Nanobody design against a Streptomyces winged helix-turn-helix regulator

The target is a winged helix-turn-helix transcriptional regulator from Streptomyces, possibly a single domain of the full protein.

Target sequence: MAVLVLGELGRNGTSRFGQLRQALAGVSEKMLTQTLRTLERDGLVSRTVYPEVPPHVEYELTALARRYGNR

Starting nanobody, numbered sequentially along the chain: QVQLVESGGGLVQAEGSLRLSCLVSGDFSNVLILGWYRQAPGKQREFVARILFYTFIDYADSVRGRFTISKDNSKKTLYLQMGSLQPEDTAVYYCRLFDFGEYWGQGTQVTVSS

Folding the sequences together gives this model.
């Protein structure tokens, strides 16, 4: 799962949760949420919250993930 | 479906050395993260060392220069060589695998006496 999420972010860049879920067929909302949380905790994904109404959340690869994941 | 079994913990005097092993049942060769974490009594579990993207090695600042992480793909085993051990290194050490899921071992106790 984690490799698939990182690959999708690498291909499409900054993405919202719904975009990732659509791209990763067969992945439950819970599984994707847990994966993104773990990837953020590990420093491989950055989560940005835009304080709009409703709130807008985007995910992108960190510099660490881009540097090592492309090799 | 993946099981991690740590071994090699024990009681050691300050400045001593130990090598921890983590035997992985299941897929080992295409793992995003293999790592070691530790939890001291009354504290949160903390990062120690990891192998990231198959080959890149990352250490917590508190162990850099004293600990060495490595793996042996043929034995499906992750290692942590711990040197210059201090009492503050006392903790339960956990092996971690992260890829399609996050998997943890049951832990091995390391106790460093002064």
């Amino acid at each position: 799962m984690a490799v698939l999420v990182l690959g999708e972010l690498g291909r499409n860049g900054t993405s919202r949760f719904g975009q990732l879920r659509q791209a990763l067929a067969g992945v439950s909302e819970k599984m994707l949420t847990q994966t993104l949380r773990t990837l953020e905790r590990d420093g491989l994904v950055s989560r940005t919250v835009y304080p709009e109404v409703p709130p807008h959340v985007e995910y992108e690869l960190t510099a660490l993930a881009r540097r090592y994941g492309n090799r | 479906q993946v099981q991690l079994v740590e071994s090699g913990g024990g009681l050691v005097q300050a400045e001593g050395s130990l090598r921890l092993s983590c035997l992985v049942s299941g897929d080992f060769s295409n793992v995003l993260i293999l790592g070691w974490y530790r939890q001291a009594p009354g504290k949160q579990r903390e990062f120690v060392a990891r192998i990231l993207f198959y080959t890149f090695i990352d250490y917590a600042d508190s162990v850099r220069g004293r600990f060495t992480i490595s793996k042996d793909n043929s034995k499906k085993t992750l290692y942590l060589q711990m040197g210059s051990l201090q009492p503050e290194d006392t903790a339960v050490y956990y092996c971690r695998l992260f890829d399609f899921g996050e998997y943890w071992g049951q832990g091995t106790q390391v106790t460093v006496s002064s």

Every structure and every change in binding described here is a computed prediction, not a measurement.

Mutant 1. The binder takes F56→H and I57→L in CDR2 and D99→A in CDR3. The starting design, which is the first incumbent, cannot be placed reliably on the target, so the old residues have no known partners. The mutant is an equally good predicted binder, and the incumbent stays. Its position is just as uncertain, despite a more polar ring at 56 and one less negative charge.

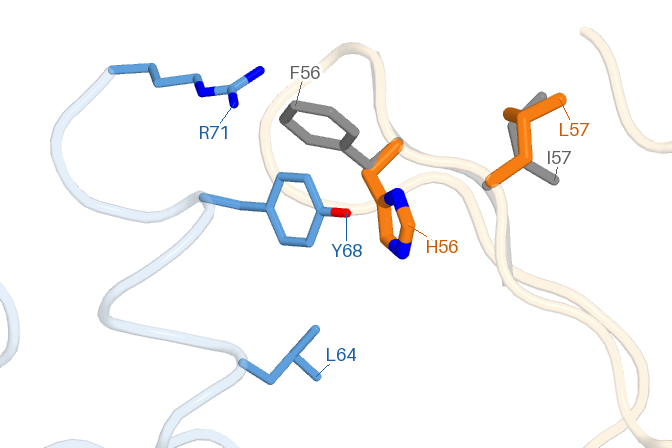
F56→H and I57→L with target L64, Y68 and R71, with old side chains in gray, new ones in orange and target residues in blue. The close-ups each come from a single predicted structure, whose polar contacts are dashed; the discussion ignores those that don't recur across predictions.

Mutant 2. L32→W replaces a CDR1 leucine, whose contacts are unknown, with the largest aromatic side chain. The result is a poorer predicted binder. Its placement remains unsettled, so crowding by the indole ring is only a possible explanation.

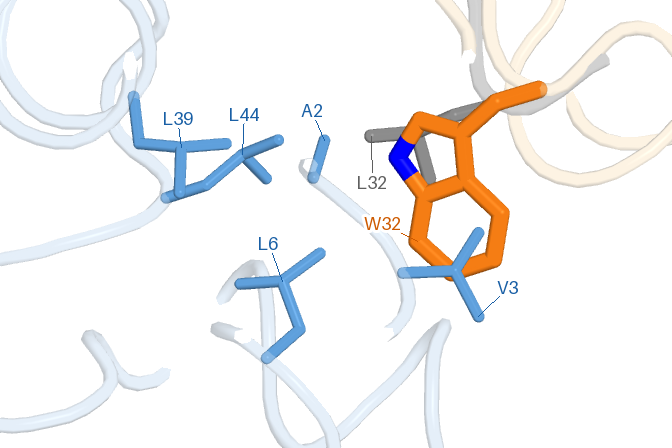
L32→W with target A2, V3, L6, L39 and L44.

Mutant 3. R96→K changes the base of CDR3, where the arginine has no established partner. This too is a poorer predicted binder, with no dependable structure of the complex. Lysine keeps the charge but is shorter and offers fewer hydrogen bonds, so charge alone may not be enough here.

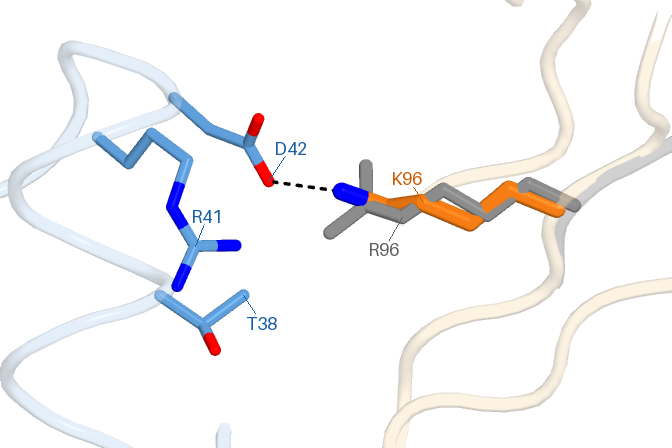
R96→K with target T38, R41 and D42.

Mutant 4. F98→T swaps a CDR3 phenylalanine of undetermined contacts for a small polar residue. The mutant is a poorer predicted binder than the incumbent. No new contacts can be trusted, although the loss of hydrophobic surface is a plausible cost.

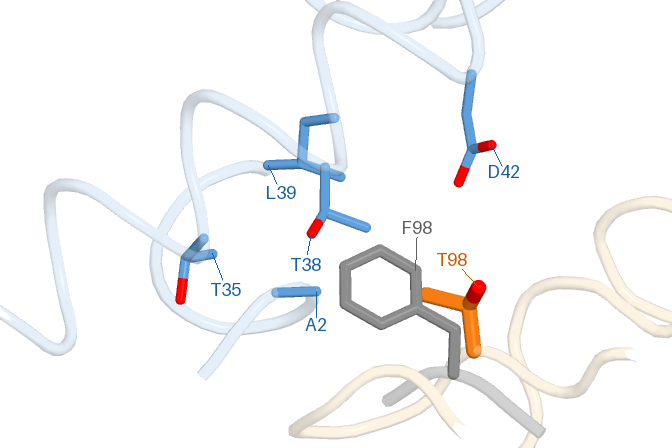
F98→T with target A2, T35, T38, L39 and D42.

Mutant 5. L32→E, R50→K and E102→G alter all three CDRs, at positions with no assigned partners. Together they give a poorer predicted binder. The docking is still ambiguous, and the effect of a charge at 32 cannot be separated from those of a shorter base at 50 and a flexible glycine at 102.

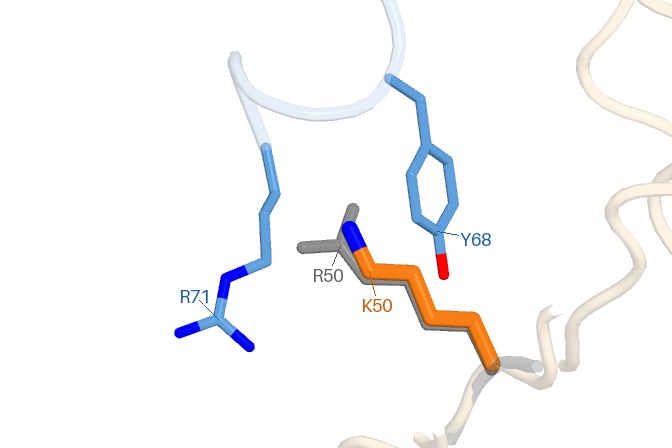
R50→K with target Y68 and R71, the old binder laid onto the new pose.

Mutant 6. R50→Y, L52→K and F56→W all fall in CDR2, whose footprint on the target is unknown. A poorer predicted binder results. The substitutions move a positive charge from 50 to 52 and add aromatic bulk, but without a credible complex the cause stays open.

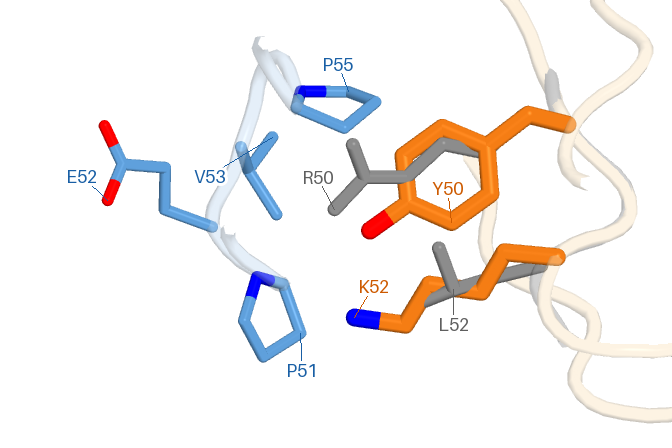
R50→Y and L52→K with target P51, E52, V53 and P55, the old binder laid onto the new pose.

Mutant 7. L32→Y in CDR1 joins R50→K and L52→T in CDR2, again with no contacts known for the old residues. The combination is a poorer predicted binder and finds no definite position. Both leucines give way to more polar residues, which may matter, but neither change is isolated.

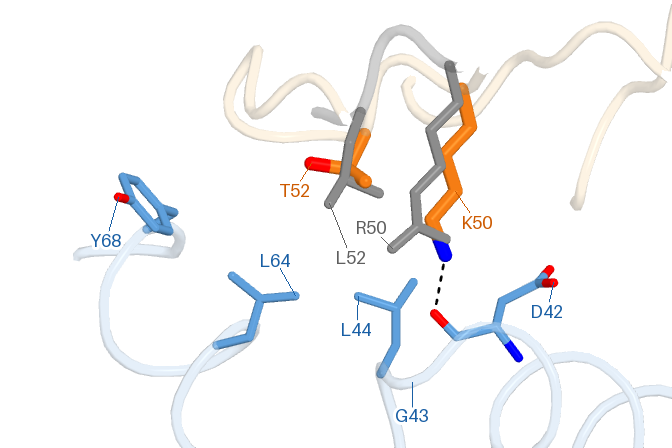
R50→K and L52→T with target D42, G43, L44, L64 and Y68.

Mutant 8. R50→K in CDR2 accompanies R96→S and F100→L in CDR3, none at a position with a known partner. The incumbent stays, since this is a poorer predicted binder. Two arginines and an aromatic ring go at once, and the uncertain model cannot say which is missed.

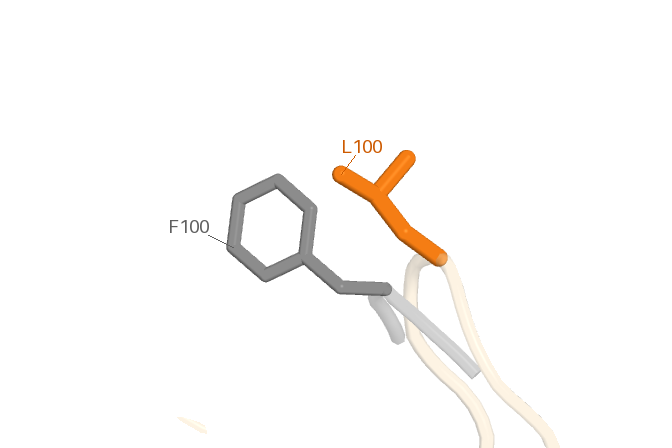
F100→L, the old binder laid onto the new pose, with no target residue near enough to draw.

Mutant 9. D99→F puts a large hydrophobic ring in place of a CDR3 aspartate whose contacts are unresolved. It makes a poorer predicted binder, still not reliably docked. Mutant 1 loses the same charge with no net cost, which tentatively points to the ring as the problem.

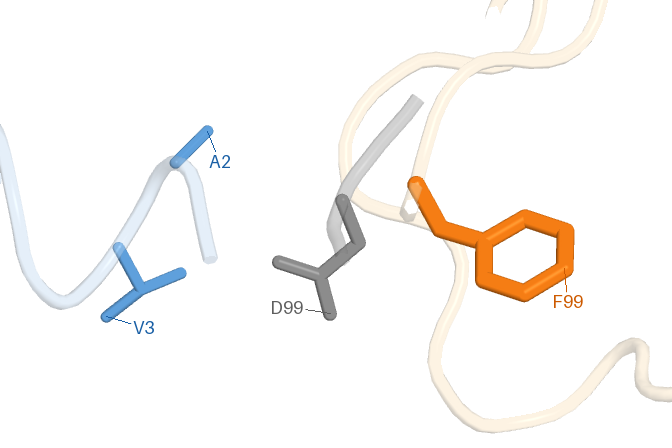
D99→F with target A2 and V3.

Mutant 10. R50→Y now appears alone, replacing a CDR2 arginine with no identified partner. The mutant is a poorer predicted binder. There are no trustworthy contacts to explain this, but the single substitution shows that tyrosine does not stand in for arginine here.

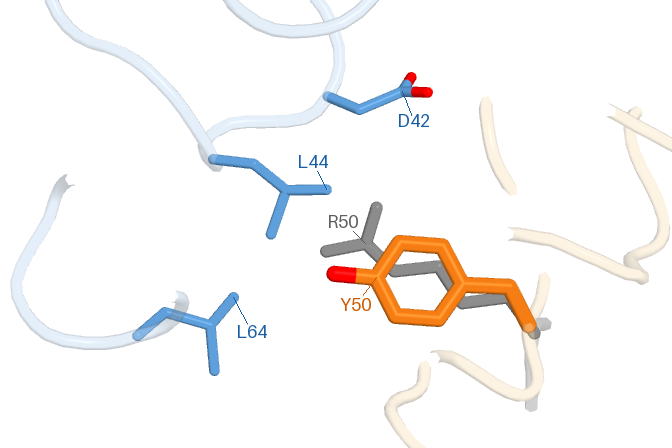
R50→Y with target D42, L44 and L64.

Mutant 11. F53→I exchanges a CDR2 ring, so far without assigned contacts, for a branched aliphatic side chain. This yields a poorer predicted binder whose placement is also doubtful. Both residues are hydrophobic, so size or flat shape may be what counts.

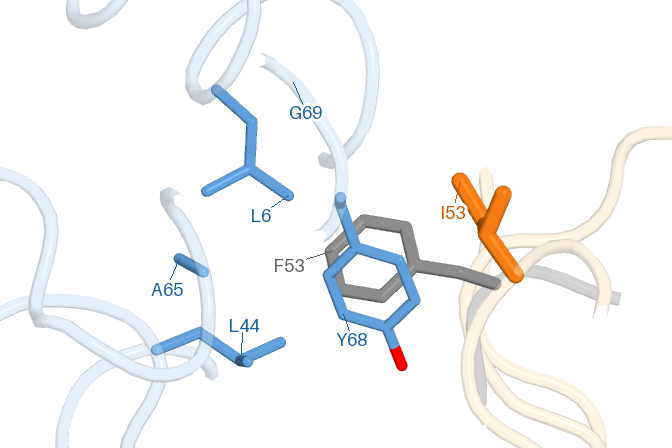
F53→I with target L6, L44, A65, Y68 and G69.

Mutant 12. F56→R replaces another CDR2 phenylalanine of unknown contacts with a long, positively charged residue. The mutant is a better predicted binder and becomes the incumbent. The complex now has a well-defined arrangement, in which R56 lies against target L64 and Y68, despite the like charge of target R67 nearby. Arginine may suit this spot because its aliphatic stem and flat guanidinium can rest on those side chains while the charge stays solvated.

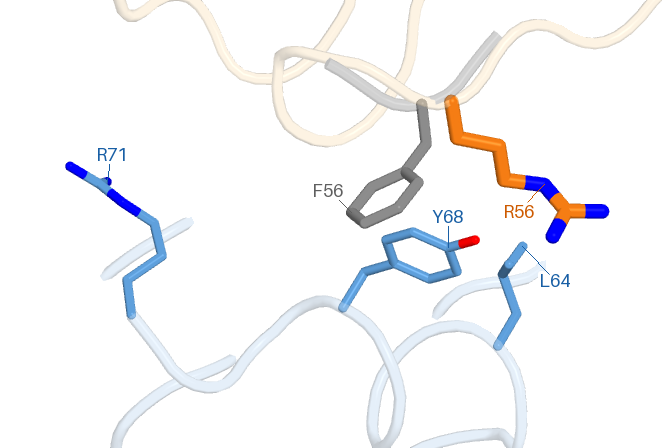
F56→R with target L64, Y68 and R71.

Mutant 13. F98→L shrinks a CDR3 residue that, in the incumbent, contacts target A2, T38 and L39. It gives a better predicted binder and is carried forward. L98 keeps A2 and T38 but no longer reaches L39. Binder F100 trades its packing against target M1 for a backbone hydrogen bond to it, while binder D99 loses a backbone bond to target A2. Leucine may let the loop settle better along the target's N-terminus while keeping hydrophobic character that the threonine of mutant 4 lacks.

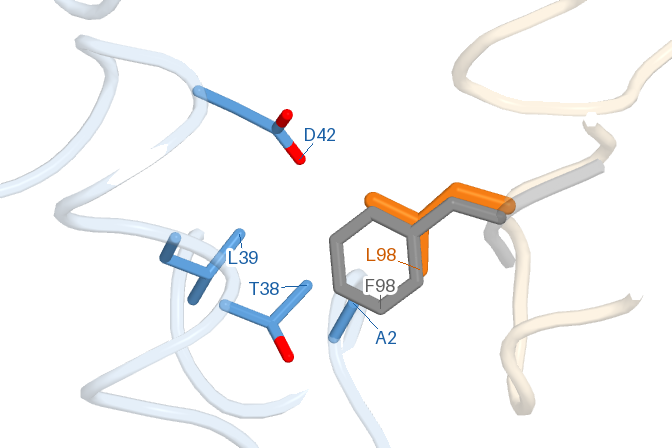
F98→L with target A2, T38, L39 and D42.

Mutant 14. F28→I in CDR1, T55→W in CDR2 and F100→Y in CDR3 come together. F28 and T55 make no lasting contact, while F100 has its backbone bond to target M1 and rests against L4. The trio is a better predicted binder and takes over as the incumbent. I28 remains off the interface, W55 meets target Y68, and Y100 keeps the old contacts and adds target V3. Either new patch of packing could account for the gain, and no substitution can be credited alone.

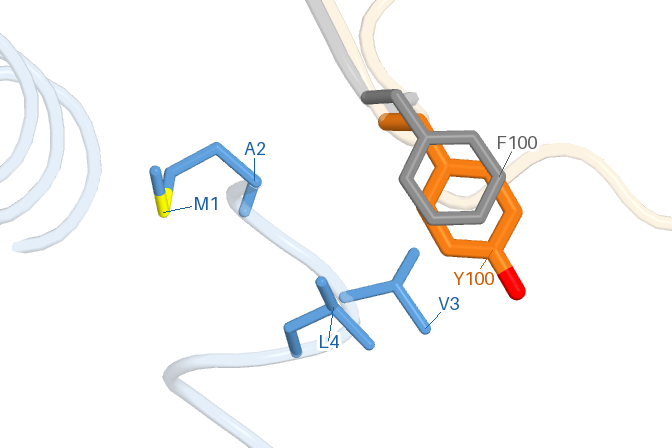
F100→Y with target M1, A2, V3 and L4.

Mutant 15. The substitutions are L32→M in CDR1 and L52→S and Y54→F in CDR2. In the incumbent, L32 sits against target L6 and L44, L52 against L44 and L64, and Y54 only grazes R71. The mutant is a far poorer predicted binder, and it can no longer be placed with confidence. The likeliest cause is disruption of the hydrophobic cluster around target L44, particularly by the small polar serine, though the three changes are not separated.

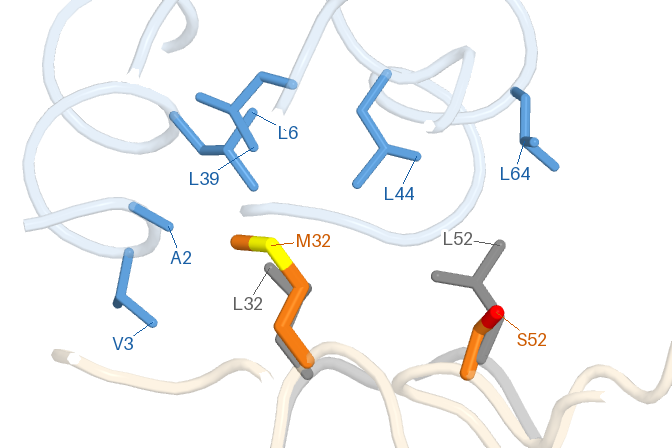
L32→M and L52→S with target A2, V3, L6, L39, L44 and L64, the mutant laid onto the earlier design's pose.

Mutant 16. F53→L and Y54→T in CDR2 are combined with R96→K in CDR3. F53 nestles among target L44, A65 and Y68, Y54 brushes R71, and R96 forms a salt bridge with D42. What emerges is a much poorer predicted binder. L53 touches L64 and Y68 but loses L44 and A65, T54 has no stable partner, and binder L32 shifts from L44 to A2 and V3. K96 keeps the salt bridge but sits near the like charge of target R41, and binder E102 comes close to the acidic D42. Looser packing and charge repulsion probably both contribute, consistent with the single changes in mutants 3 and 11.

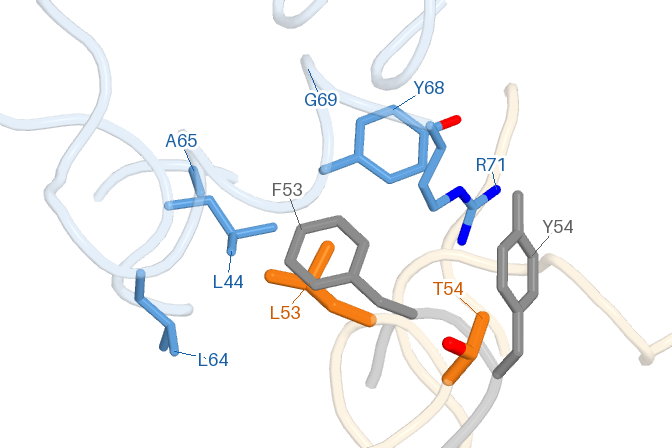
F53→L and Y54→T with target L44, L64, A65, Y68, G69 and R71.

Mutant 17. D99→S changes a CDR3 residue that now makes a backbone-to-backbone hydrogen bond with target V3. The mutant is neither a better nor a poorer predicted binder, so it is not kept. S99 makes the same bond, which needs no particular side chain. Binder L32 moves from target L44 to A2 and V3, and L98 loses T38, with no evident net effect.

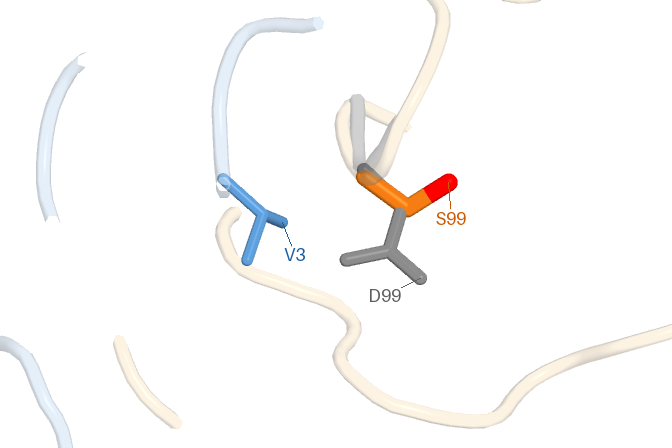
D99→S with target V3.

Mutant 18. Y54→G and W55→T in CDR2 are paired with D99→S in CDR3. Y54 skims target R71, W55 leans on Y68, and D99 bonds through its backbone to V3. This is a better predicted binder, and all three are kept, returning 55 to its starting threonine. G54 makes no persistent contact, T55 only just reaches Y68, and S99, L32 and L98 behave as in mutant 17. Since D99→S alone is neutral, the gain probably involves the CDR2 pair. The contacts do not explain it, though glycine and less bulk may ease the turn beside F53.

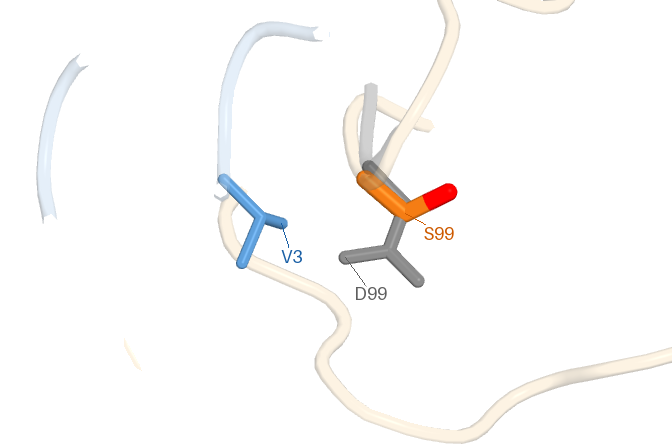
D99→S with target V3.

Mutant 19. R50→V shortens the CDR2 arginine, which hydrogen-bonds to the backbone of target D42. The outcome is a far poorer predicted binder. V50 has no regular contact with the target, and binder L52 also loses target L44. Arginine probably supplies both the reach and the donor groups to hold this edge in place, which fits the setbacks with tyrosine and, less directly, with the lysine combinations.

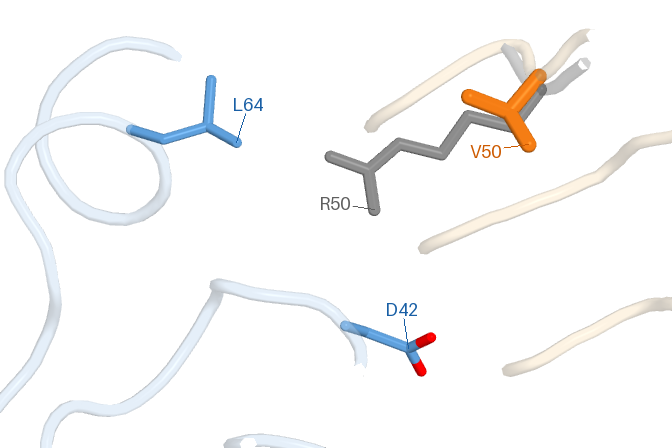
R50→V with target D42 and L64.

The best design overall is mutant 18, a far better predicted binder than the start, with a confidently modelled interface. It carries F28→I, Y54→G, F56→R, F98→L, D99→S and F100→Y.

Final sequence: QVQLVESGGGLVQAEGSLRLSCLVSGDISNVLILGWYRQAPGKQREFVARILFGTRIDYADSVRGRFTISKDNSKKTLYLQMGSLQPEDTAVYYCRLLSYGEYWGQGTQVTVSS

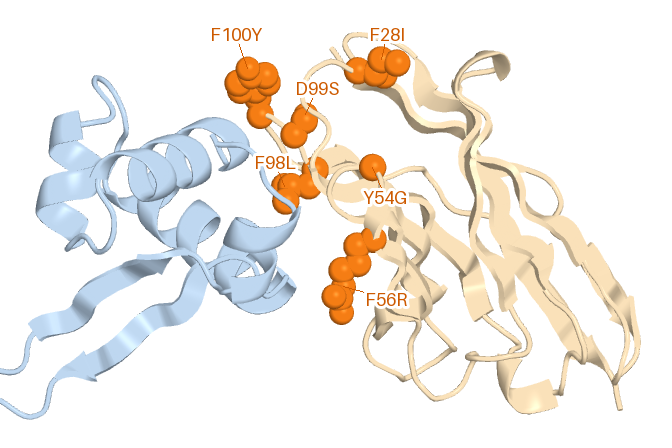
The whole final complex, with the target in pale blue, the binder in pale orange and side chains that differ from the start as orange spheres.

The predictions favor a binder that covers the target's hydrophobic helical surface and the adjoining L44. Binder F53 is central, touching target L6, L44, A65, Y68 and G69, and an aromatic ring is preferred there. Leucines flank it, with L52 on target L44 and L64, and L32 on A2, V3 and L6. R56 does better than phenylalanine against target L64 and Y68.

At target D42, the models favor two arginines, R50 for the backbone hydrogen bond and R96 for the salt bridge, with binder I33 packed alongside. Along the target's N-terminus, they favor a medium-sized hydrophobe at 98 against A2, a small residue at 99 bonding through its backbone to V3, and an aromatic at 100. Y100 bonds to the backbone of target M1 and A2 and covers V3 and L4, and binder N30 also touches V3.

The predictions argue against replacing either arginine at D42, even with lysine, and against an aliphatic residue at 53, tryptophan at 32, threonine at 98 or phenylalanine at 99. Polar residues at 52 also fare badly, though only in combinations. Large rings at 54 and 55 appear unnecessary, even when they add contact with the target.